A phenylalanine on one of the target's helices lies amid the site considered here, with aliphatic side chains nearby and charged residues around them. The target is a cyclase from Maribellus, possibly a single domain of it, and the binder is an 89-residue minibinder. Every structure and every verdict on binding below is computed, and none has been measured.

Target sequence: MIASFVKHKVDNFEAWKKVYEEFSKVRKEKGVIGASVLQEISDPETVIVVHEFDNLDVASRFFESEELKNAMKNAGVQGQPEIWIGNVKERTPF

Starting binder sequence: GKIKEYRLRIEKTDGSELVITIAIDLDENDFYEIFSVYVYVIILQLGTDENLTKEDRKEVADFLEEIAEDLGIDDPRAKEAIREFEEQQ

Here is the predicted structure of the unmutated complex.
Amino acid sequence: MIASFVKHKVDNFEAWKKVYEEFSKVRKEKGVIGASVLQEISDPETVIVVHEFDNLDVASRFFESEELKNAMKNAGVQGQPEIWIGNVKERTPF
Amino acid sequence: GKIKEYRLRIEKTDGSELVITIAIDLDENDFYEIFSVYVYVIILQLGTDENLTKEDRKEVADFLEEIAEDLGIDDPRAKEAIREFEEQQ
């Protein structure tokens, strides 16, 4: 299982979140099997989006998709992405 | 594992700095696919950045293509996506 972490700045968190929520069905259809949205504690316009996928090929298809590209045009994302991709070695759901 | 790191710095039109860092573990069997995911996420995020000039986009595209060449990666879909990103204005 693969997790991607993408940190980026947005113009407005609530506006971005609305576009993100409207994309929920497409995320499921494109193979996202888990998702978390984090708002940085000290900066409300910094978002960390966590997506989980079965494998790297599924992740690649999601990130290359035209549907995602179109959603991003409307989301108000700025600037400088920071990206981490890793294998999920352990999850503890306490 | 053997880590190879690539970094690009670009001063954007608003005076802020774009820094791209890609670290690839060459001992991972799937590093080709990992690089492709980096490419797609990077060009997706930067494709909406109004503070990048056409010259800045070319510099990012060249950086990504040089990494692919250095690693021996032949991914036509990623290559096409990079070229499309470069041509946006």
């Amino acid at each position: 299982m693969i997790a991607s972490f993408v940190k980026h700045k947005v113009d407005n968190f609530e506006a971005w979140k609305k576009v993100y929520e409207e994309f929920s069905k497409v995320r499921k259809e494109k193979g996202v099997i888990g998702a978390s949205v984090l708002q940085e504690i000290s900066d409300p316009e910094t978002v960390i989006v966590v997506h989980e996928f079965d494998n790297l090929d599924v992740a690649s298809r999601f990130f290359e998709s035209e549907e995602l590209k179109n959603a991003m045009k409307n989301a108000g994302v700025q600037g400088q992405p920071e990206i981490w991709i890793g294998n999920v070695k352990e999850r503890t759901p306490f | 594992g053997k880590i190879k790191e690539y970094r690009l710095r670009i001063e954007k039109t608003d005076g802020s700095e774009l820094v791209i860092t890609i670290a690839i573990d060459l001992d991972e069997n799937d590093f080709y696919e990992i690089f492709s995911v980096y490419v797609y996420v990077i060009i997706l995020q930067l494709g909406t950045d109004e503070n990048l000039t056409k010259e800045d986009r070319k510099e990012v595209a060249d950086f990504l293509e040089e990494i692919a060449e250095d690693l021996g990666i032949d991914d036509p879909r990623a290559k096409e996506a990079i070229r499309e990103f470069e041509e946006q204005q």

That phenylalanine is F63. The binder's first helix crosses it, running from the target's helical L56 to L68 and M72 and meeting strand residues V6, H8, I83 and I85. The binder's third helix approaches the charged rim. Each trial mutates the parent, meaning the best design so far, and is compared with it.

## Trial 1: L44W

L44W likely makes a poorer binder than the parent. The binder's L44, on the first helix, rests against the target's L68, K69 and M72. With tryptophan there, the complex cannot be modelled reliably. A rigid double ring may fit this space badly, hydrophobic though it is. Leucine stays.

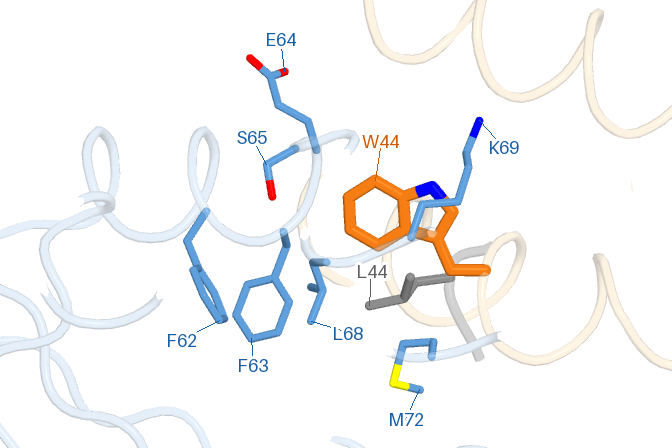
L44W near the target's L68, K69 and M72, with the old side chain gray, the new one orange and target residues blue. Each close-up shows one of several predicted models, with close polar atoms joined by dashes; the text goes by what most predictions agree on, which may be fewer bonds.

## Trial 2: S36F

S36F is expected to lower affinity for the target. The binder's S36, also on the first helix, has no lasting contact to lose, yet the variant's placement becomes uncertain. The contacts do not explain this, though an aromatic ring may be awkward beside a polar stretch of the target. Serine is retained.

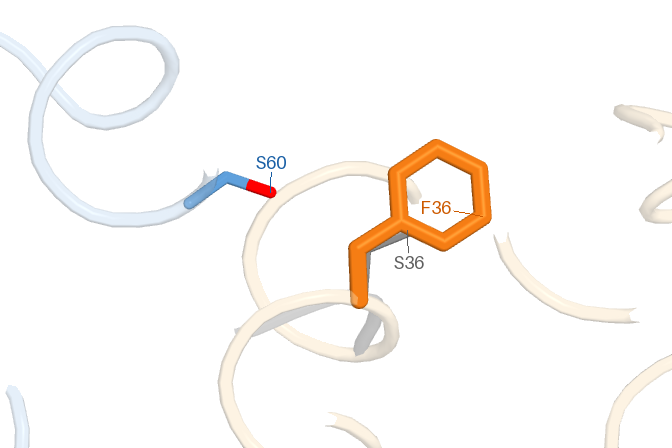
S36F beside the target's S60.

## Trial 3: E84Q

The E84Q variant shows unchanged binding in the prediction. On the binder's third helix, E84 lies near the target's E66, a like charge. Glutamine removes that pairing but forms no stable contact of its own. Any repulsion here seems to cost little, and the parent stands.

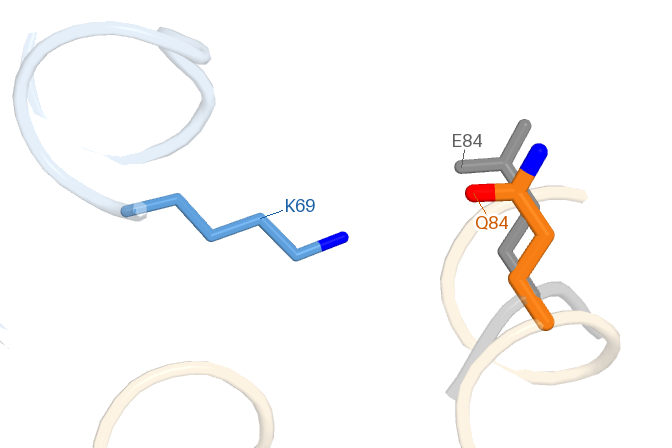
E84Q with the target's K69.

## Trial 4: V41I

Where V41I is made, the binder's predicted affinity climbs. Valine and isoleucine at this mid-helix position touch the same target residues: V6, F63 and I83. Isoleucine keeps the branched shape and adds one carbon, which plausibly fills this hydrophobic patch more completely. The variant becomes the parent.

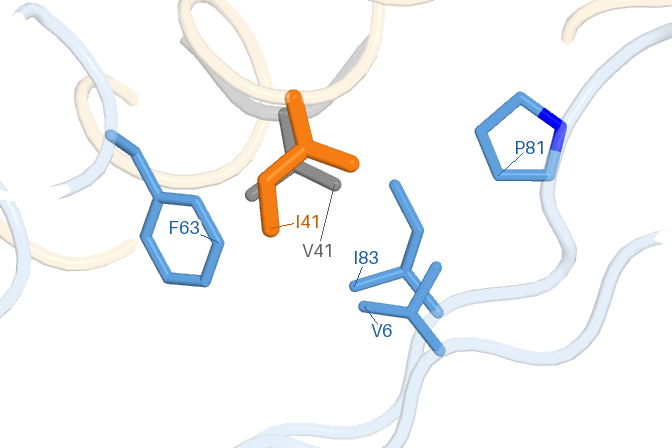
V41I among the target's V6, F63, P81 and I83.

## Trial 5: L44Q

The L44Q change is predicted to hurt binding severely. Leucine's contacts with the target's L68, K69 and M72 give way to a complex with no dependable arrangement. Glutamine is of similar size, but its polar amide is probably a poor substitute for hydrocarbon against leucine and methionine. The mutation is dropped.

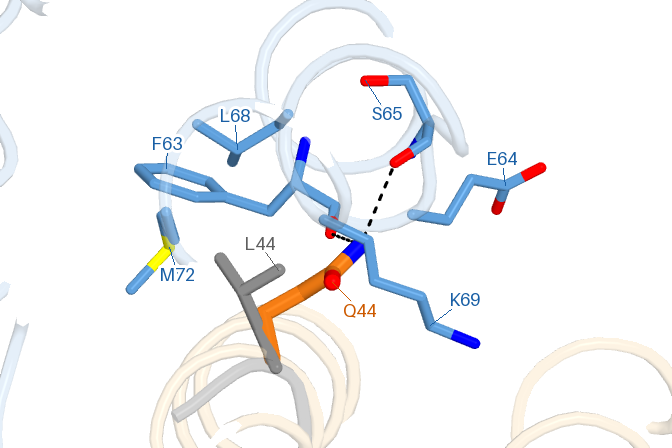
L44Q facing the target's L68, K69 and M72.

## Trial 6: Y38I

The Y38I variant is expected to bind about as strongly as the parent. The binder's Y38, on the first helix, leans on the target's I83, whereas isoleucine only grazes I83 and I85. The aromatic ring appears dispensable, but with nothing gained, tyrosine is carried forward.

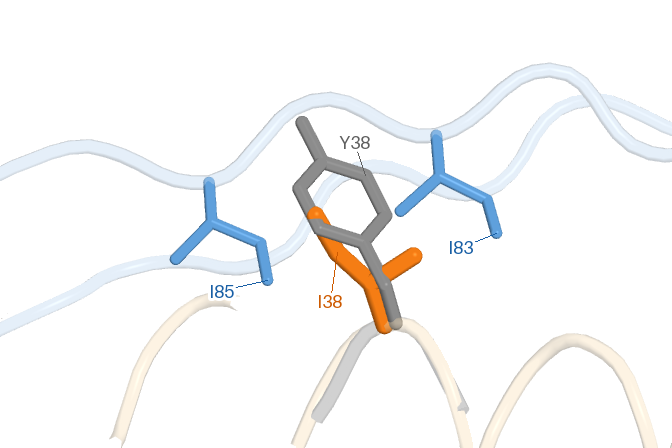
Y38I beside the target's I83 and I85.

## Trial 7: E33K

E33K likely gives a better binder than the parent. Near the start of the binder's first helix, E33 lies against the target's L56. Lysine preserves that contact and also reaches the target's D57, forming a salt bridge. It seems to suit both neighbours, offering methylenes to the leucine and a positive charge to the aspartate. K33 joins I41 in the parent.

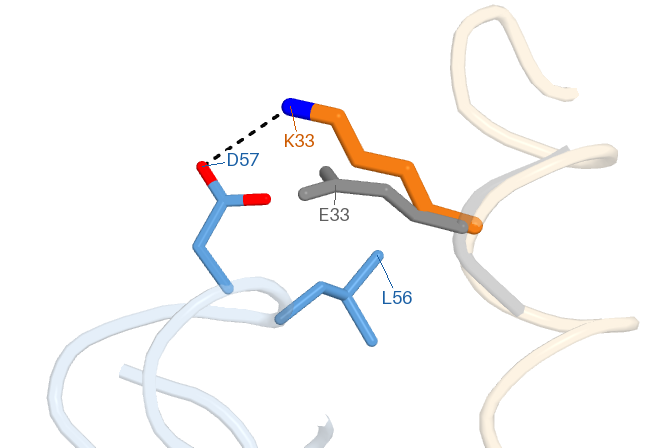
E33K with the target's L56 and D57.

## Trial 8: D30W and V37K

Together, D30W and V37K are expected to lower affinity sharply. The binder's loop residue D30 only brushes the target's L56, while V37 on the first helix sits against the target's S60, F63 and I85. The variant has no trustworthy docking. A charge forced into that largely nonpolar spot is a plausible cause, but the two mutations cannot be separated. Neither is kept.

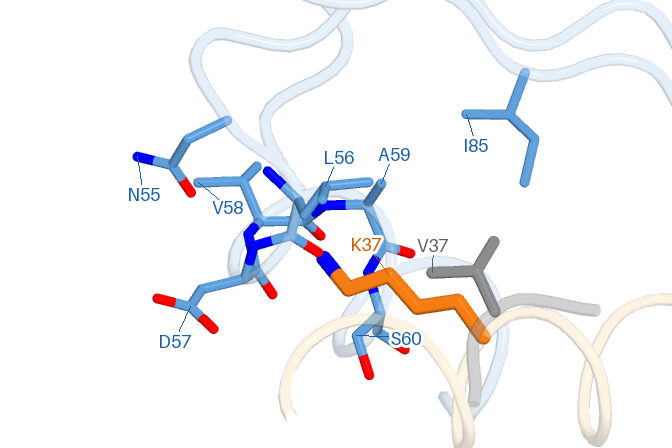
V37K near the target's L56, S60 and I85, with the variant laid onto the parent's pose.

## Trial 9: L44R

The L44R variant shows essentially unchanged binding in the model. Arginine gives up leucine's contacts with the target's L68 and M72, stays against K69, and hydrogen bonds to the backbone of F63 and E64. Meanwhile the binder's Y40 loses its hydrogen bond to the target's E64. Arginine's long, flexible chain may let it trade packing for polar bonds, making it a workable alternative here. The parent keeps leucine.

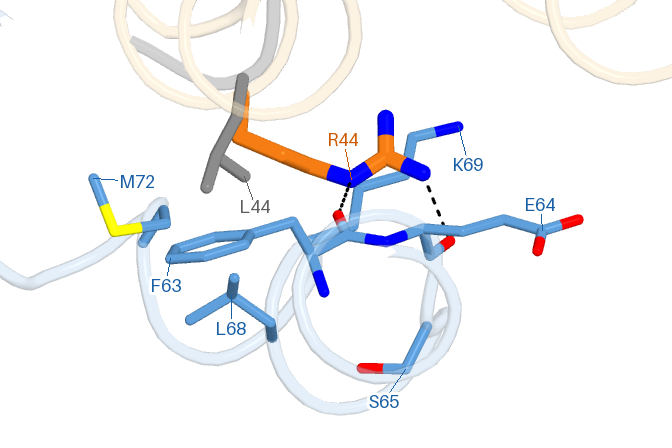
L44R among the target's F63, E64, L68, K69 and M72.

## Trial 10: I41V

Where I41V is made, predicted affinity slips. This reversal again leaves the binder touching the target's V6, F63 and I83. Isoleucine's advantage thus holds with K33 present, supporting the idea that snugness of fit matters even when the partners are identical. I41 remains.

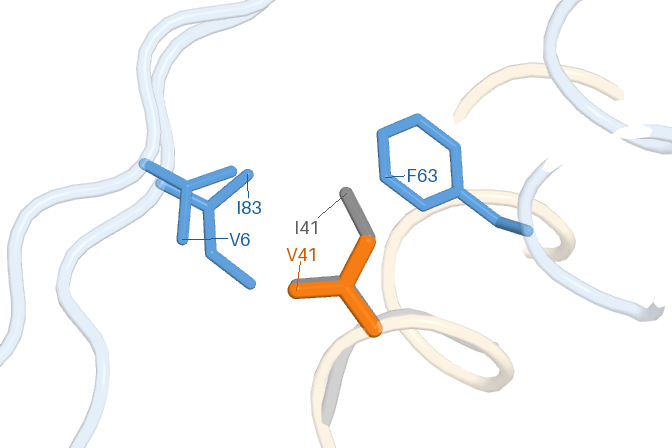
I41V against the target's V6, F63 and I83.

## Trial 11: V37G and Q88Y

The combined V37G and Q88Y change is predicted to hurt binding greatly. Glycine removes the side chain that meets the target's S60, F63 and I85, and it tends to loosen helices. The binder's Q88, in the terminal loop, has only a faint contact with the target's K69. No convincing complex emerges. Losing valine is the likelier cause, although tyrosine may contribute. Both mutations are discarded.

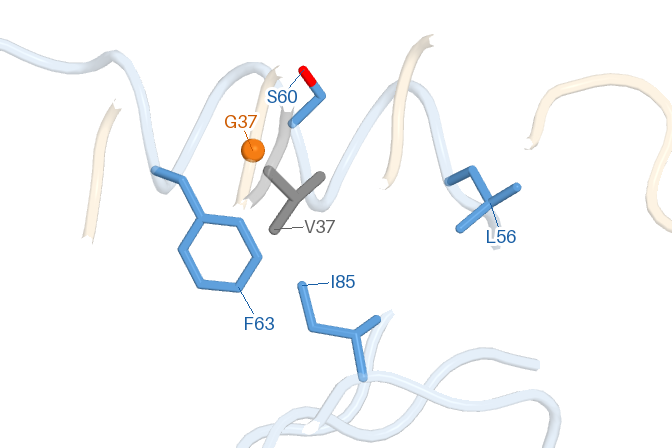
V37G near the target's L56, S60, F63 and I85.

## Trial 12: E17Q and Q45A

The variant with E17Q and Q45A is expected to bind about as strongly as the parent. On the binder's second strand, E17 shares a backbone hydrogen bond with the target's Q80, which glutamine merely skims. On the first helix, Q45 meets the target's H8 and P81, and alanine retains only P81. Unless the mutations offset each other, neither lost contact is worth much. The parent is unchanged.

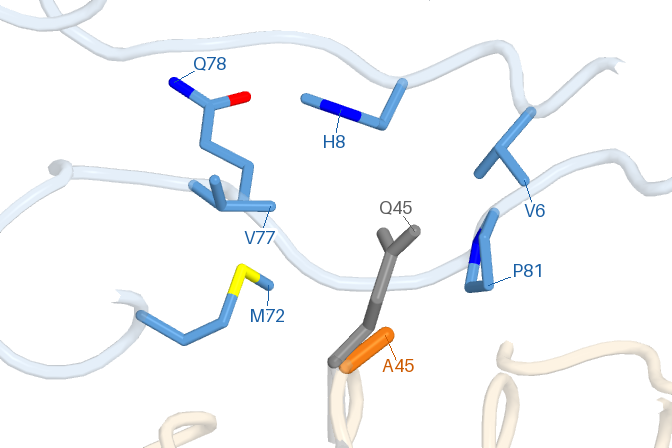
Q45A near the target's H8 and P81.

## Trial 13: I41K

I41K likely makes a far poorer binder than the parent. Isoleucine's seat among the target's V6, F63 and I83 offers no charged partner for lysine, and the variant cannot be placed with any certainty. Burying an unpaired charge is probably too costly, so I41 stays.

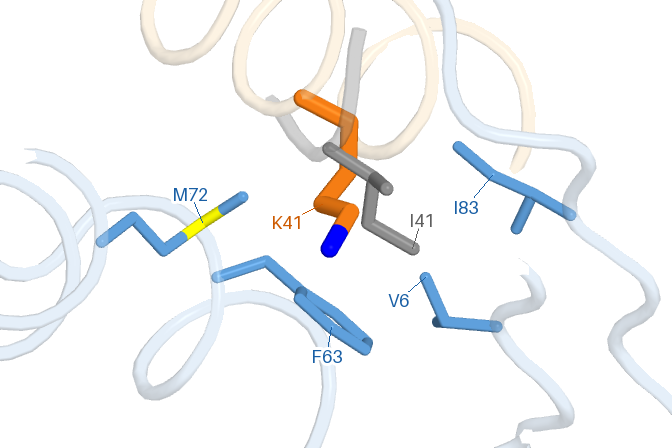
I41K among the target's V6, F63, M72 and I83.

## Trial 14: E28S

E28S is expected to leave affinity intact. The binder's E28 lies in a loop and only just reaches the target's N87, while serine makes no persistent contact. This fringe position seems to contribute little, and the mutation is not adopted.

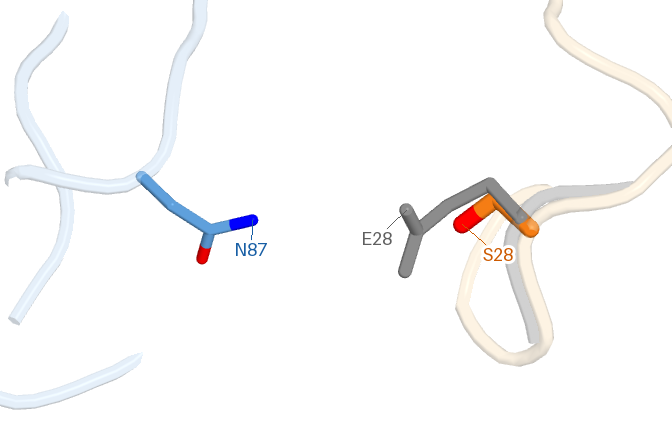
E28S near the target's N87.

## Trial 15: Q45I

The Q45I variant shows much better predicted binding. Isoleucine keeps glutamine's contacts with the target's H8 and P81 and adds G79, in the same loop as the proline. A branched hydrocarbon probably covers these ring faces and the adjoining loop better than a polar amide or the small alanine tried earlier. I45 enters the parent.

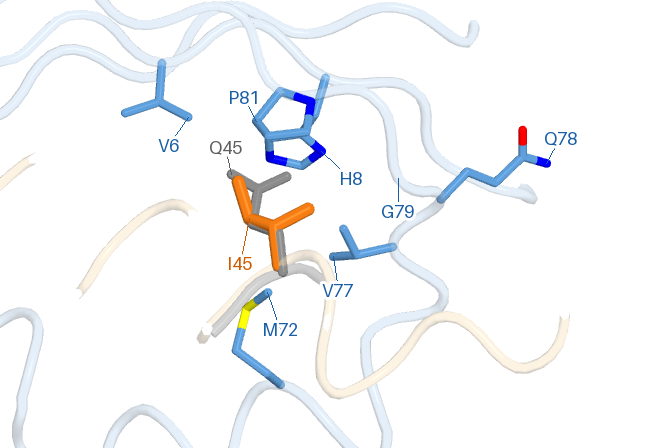
Q45I with the target's H8, G79 and P81.

## Trial 16: Y40L and L44Q

Where Y40L and L44Q are made together, predicted affinity falls steeply. At position 40 of the binder's first helix, leucine keeps tyrosine's contacts with the target's S60, F63 and E64. Q44 hydrogen bonds to the target backbone at F63 and S65 and touches K69, but leaves L68 and M72.

Elsewhere, the binder's I45 gains the target's M72 and its R77 settles against E64, while its I42 loses I83. L44Q alone was already very damaging in the predictions, so Y40L cannot be judged. Backbone bonds apparently do not compensate for glutamine as they may for the longer, charged arginine. Neither mutation is kept.

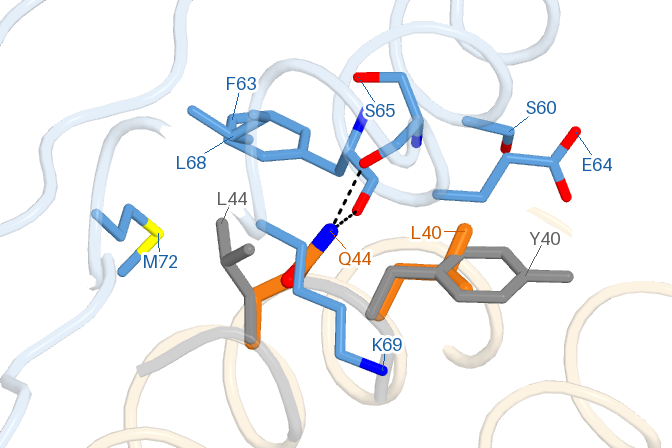
Y40L and L44Q along the target's S60, F63, E64, L68, K69 and M72.

## Trial 17: Y38K and T48A

The combined Y38K and T48A change is predicted to help binding. Lysine lies against the target's I83 and I85, as tyrosine does in the parent, presumably through its methylenes. At the end of the first helix, alanine keeps threonine's contact with the target's M72.

The differences appear elsewhere. The binder's loop residue D49 now meets the target's Q78 and G79 and hydrogen bonds to the G79 backbone. The binder's E17 loses its bond to Q80, and K33 packs less closely with D57. A smaller residue at 48 may let the loop approach, but neither mutation is tested alone. Both are carried forward.

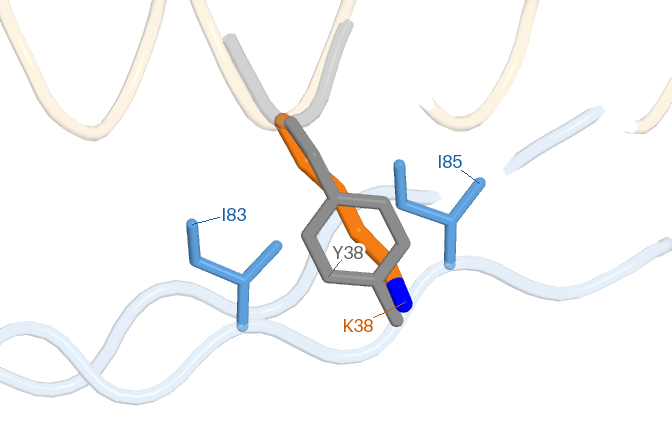
Y38K beside the target's I83 and I85.

## Trial 18: S36R and E50K

The variant with S36R and E50K is expected to bind about as strongly as the parent. Neither original residue holds a regular contact. R36 forms a salt bridge with the target's D57 and a hydrogen bond to S60, while K50, in a binder loop, grazes the target's K73 and N74. The binder's R77 also loses its like-charged contact with the target's R61. These attractive-looking changes bring no net gain, and the parent stands.

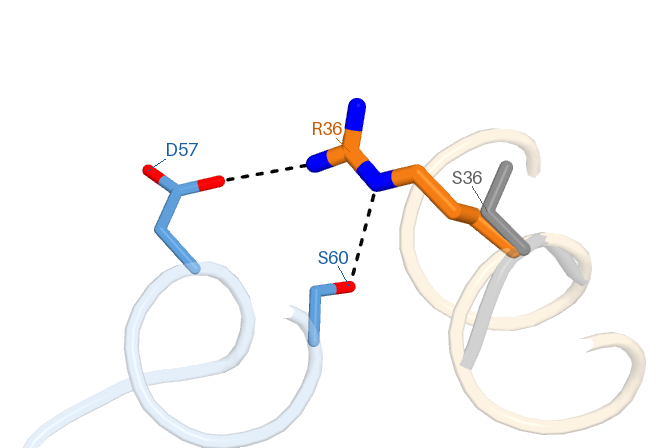
S36R with the target's D57 and S60.

## Trial 19: S36R

S36R alone is likely on par with the parent. Arginine again bridges to the target's D57 where serine made no contact, and the binder's R77 again leaves the target's R61. E50K was therefore probably not masking a benefit. With the binder's K33 already paired to D57, another cation may add little. Serine is retained.

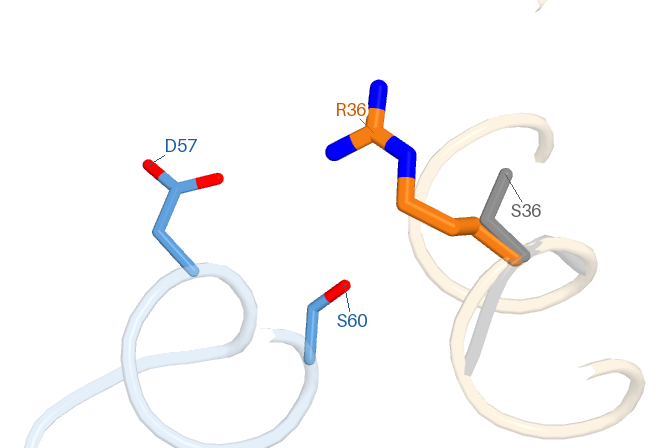
S36R near the target's D57 and S60.

## The resulting design

The best design overall comes from trial 17 and carries E33K, Y38K, V41I, Q45I and T48A. Its interface is modelled with confidence, and it is predicted to bind far better than the starting design.

Final binder sequence: GKIKEYRLRIEKTDGSELVITIAIDLDENDFYKIFSVKVYIIILILGADENLTKEDRKEVADFLEEIAEDLGIDDPRAKEAIREFEEQQ

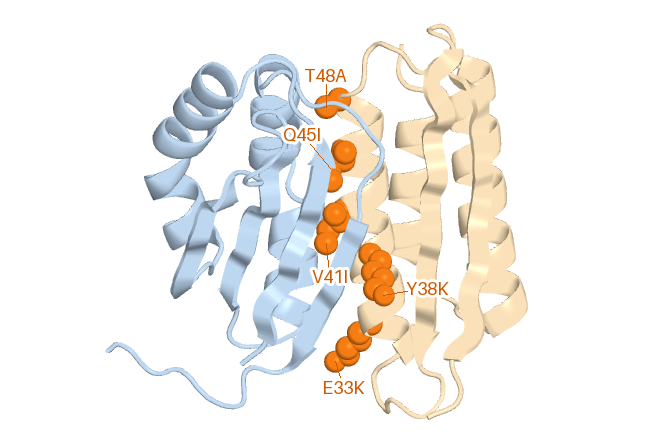
The whole final complex, with the target pale blue, the binder pale orange and side chains that differ from the start as orange spheres.

## What this target wants

The predictions favor a helix presenting closely fitting aliphatic side chains. Binder position 41 prefers isoleucine against the target's V6, F63 and I83. Isoleucine at 45 gives the largest single gain, and in the final design meets the target's H8, V77 and P81. Leucine suits 44, against the target's L68, K69 and M72, with arginine a tolerated alternative. Valine at 37 appears worth preserving, though it was only changed in paired mutations.

At the edges, the predictions favor lysine at binder position 33, between the target's L56 and D57. K38 and A48 are favored as a pair, accompanied by contact between the binder's D49 and the target's G79 loop. The binder's Y40 and R77 engage the target's E64, but their individual worth is untested.

The substitutions to avoid, by these predictions, are lysine at 41, glutamine or tryptophan at 44, phenylalanine at 36, and probably lysine or glycine at 37. Removing the acidic side chain at 28 or 84, or adding a second partner for the target's D57, is expected to achieve little.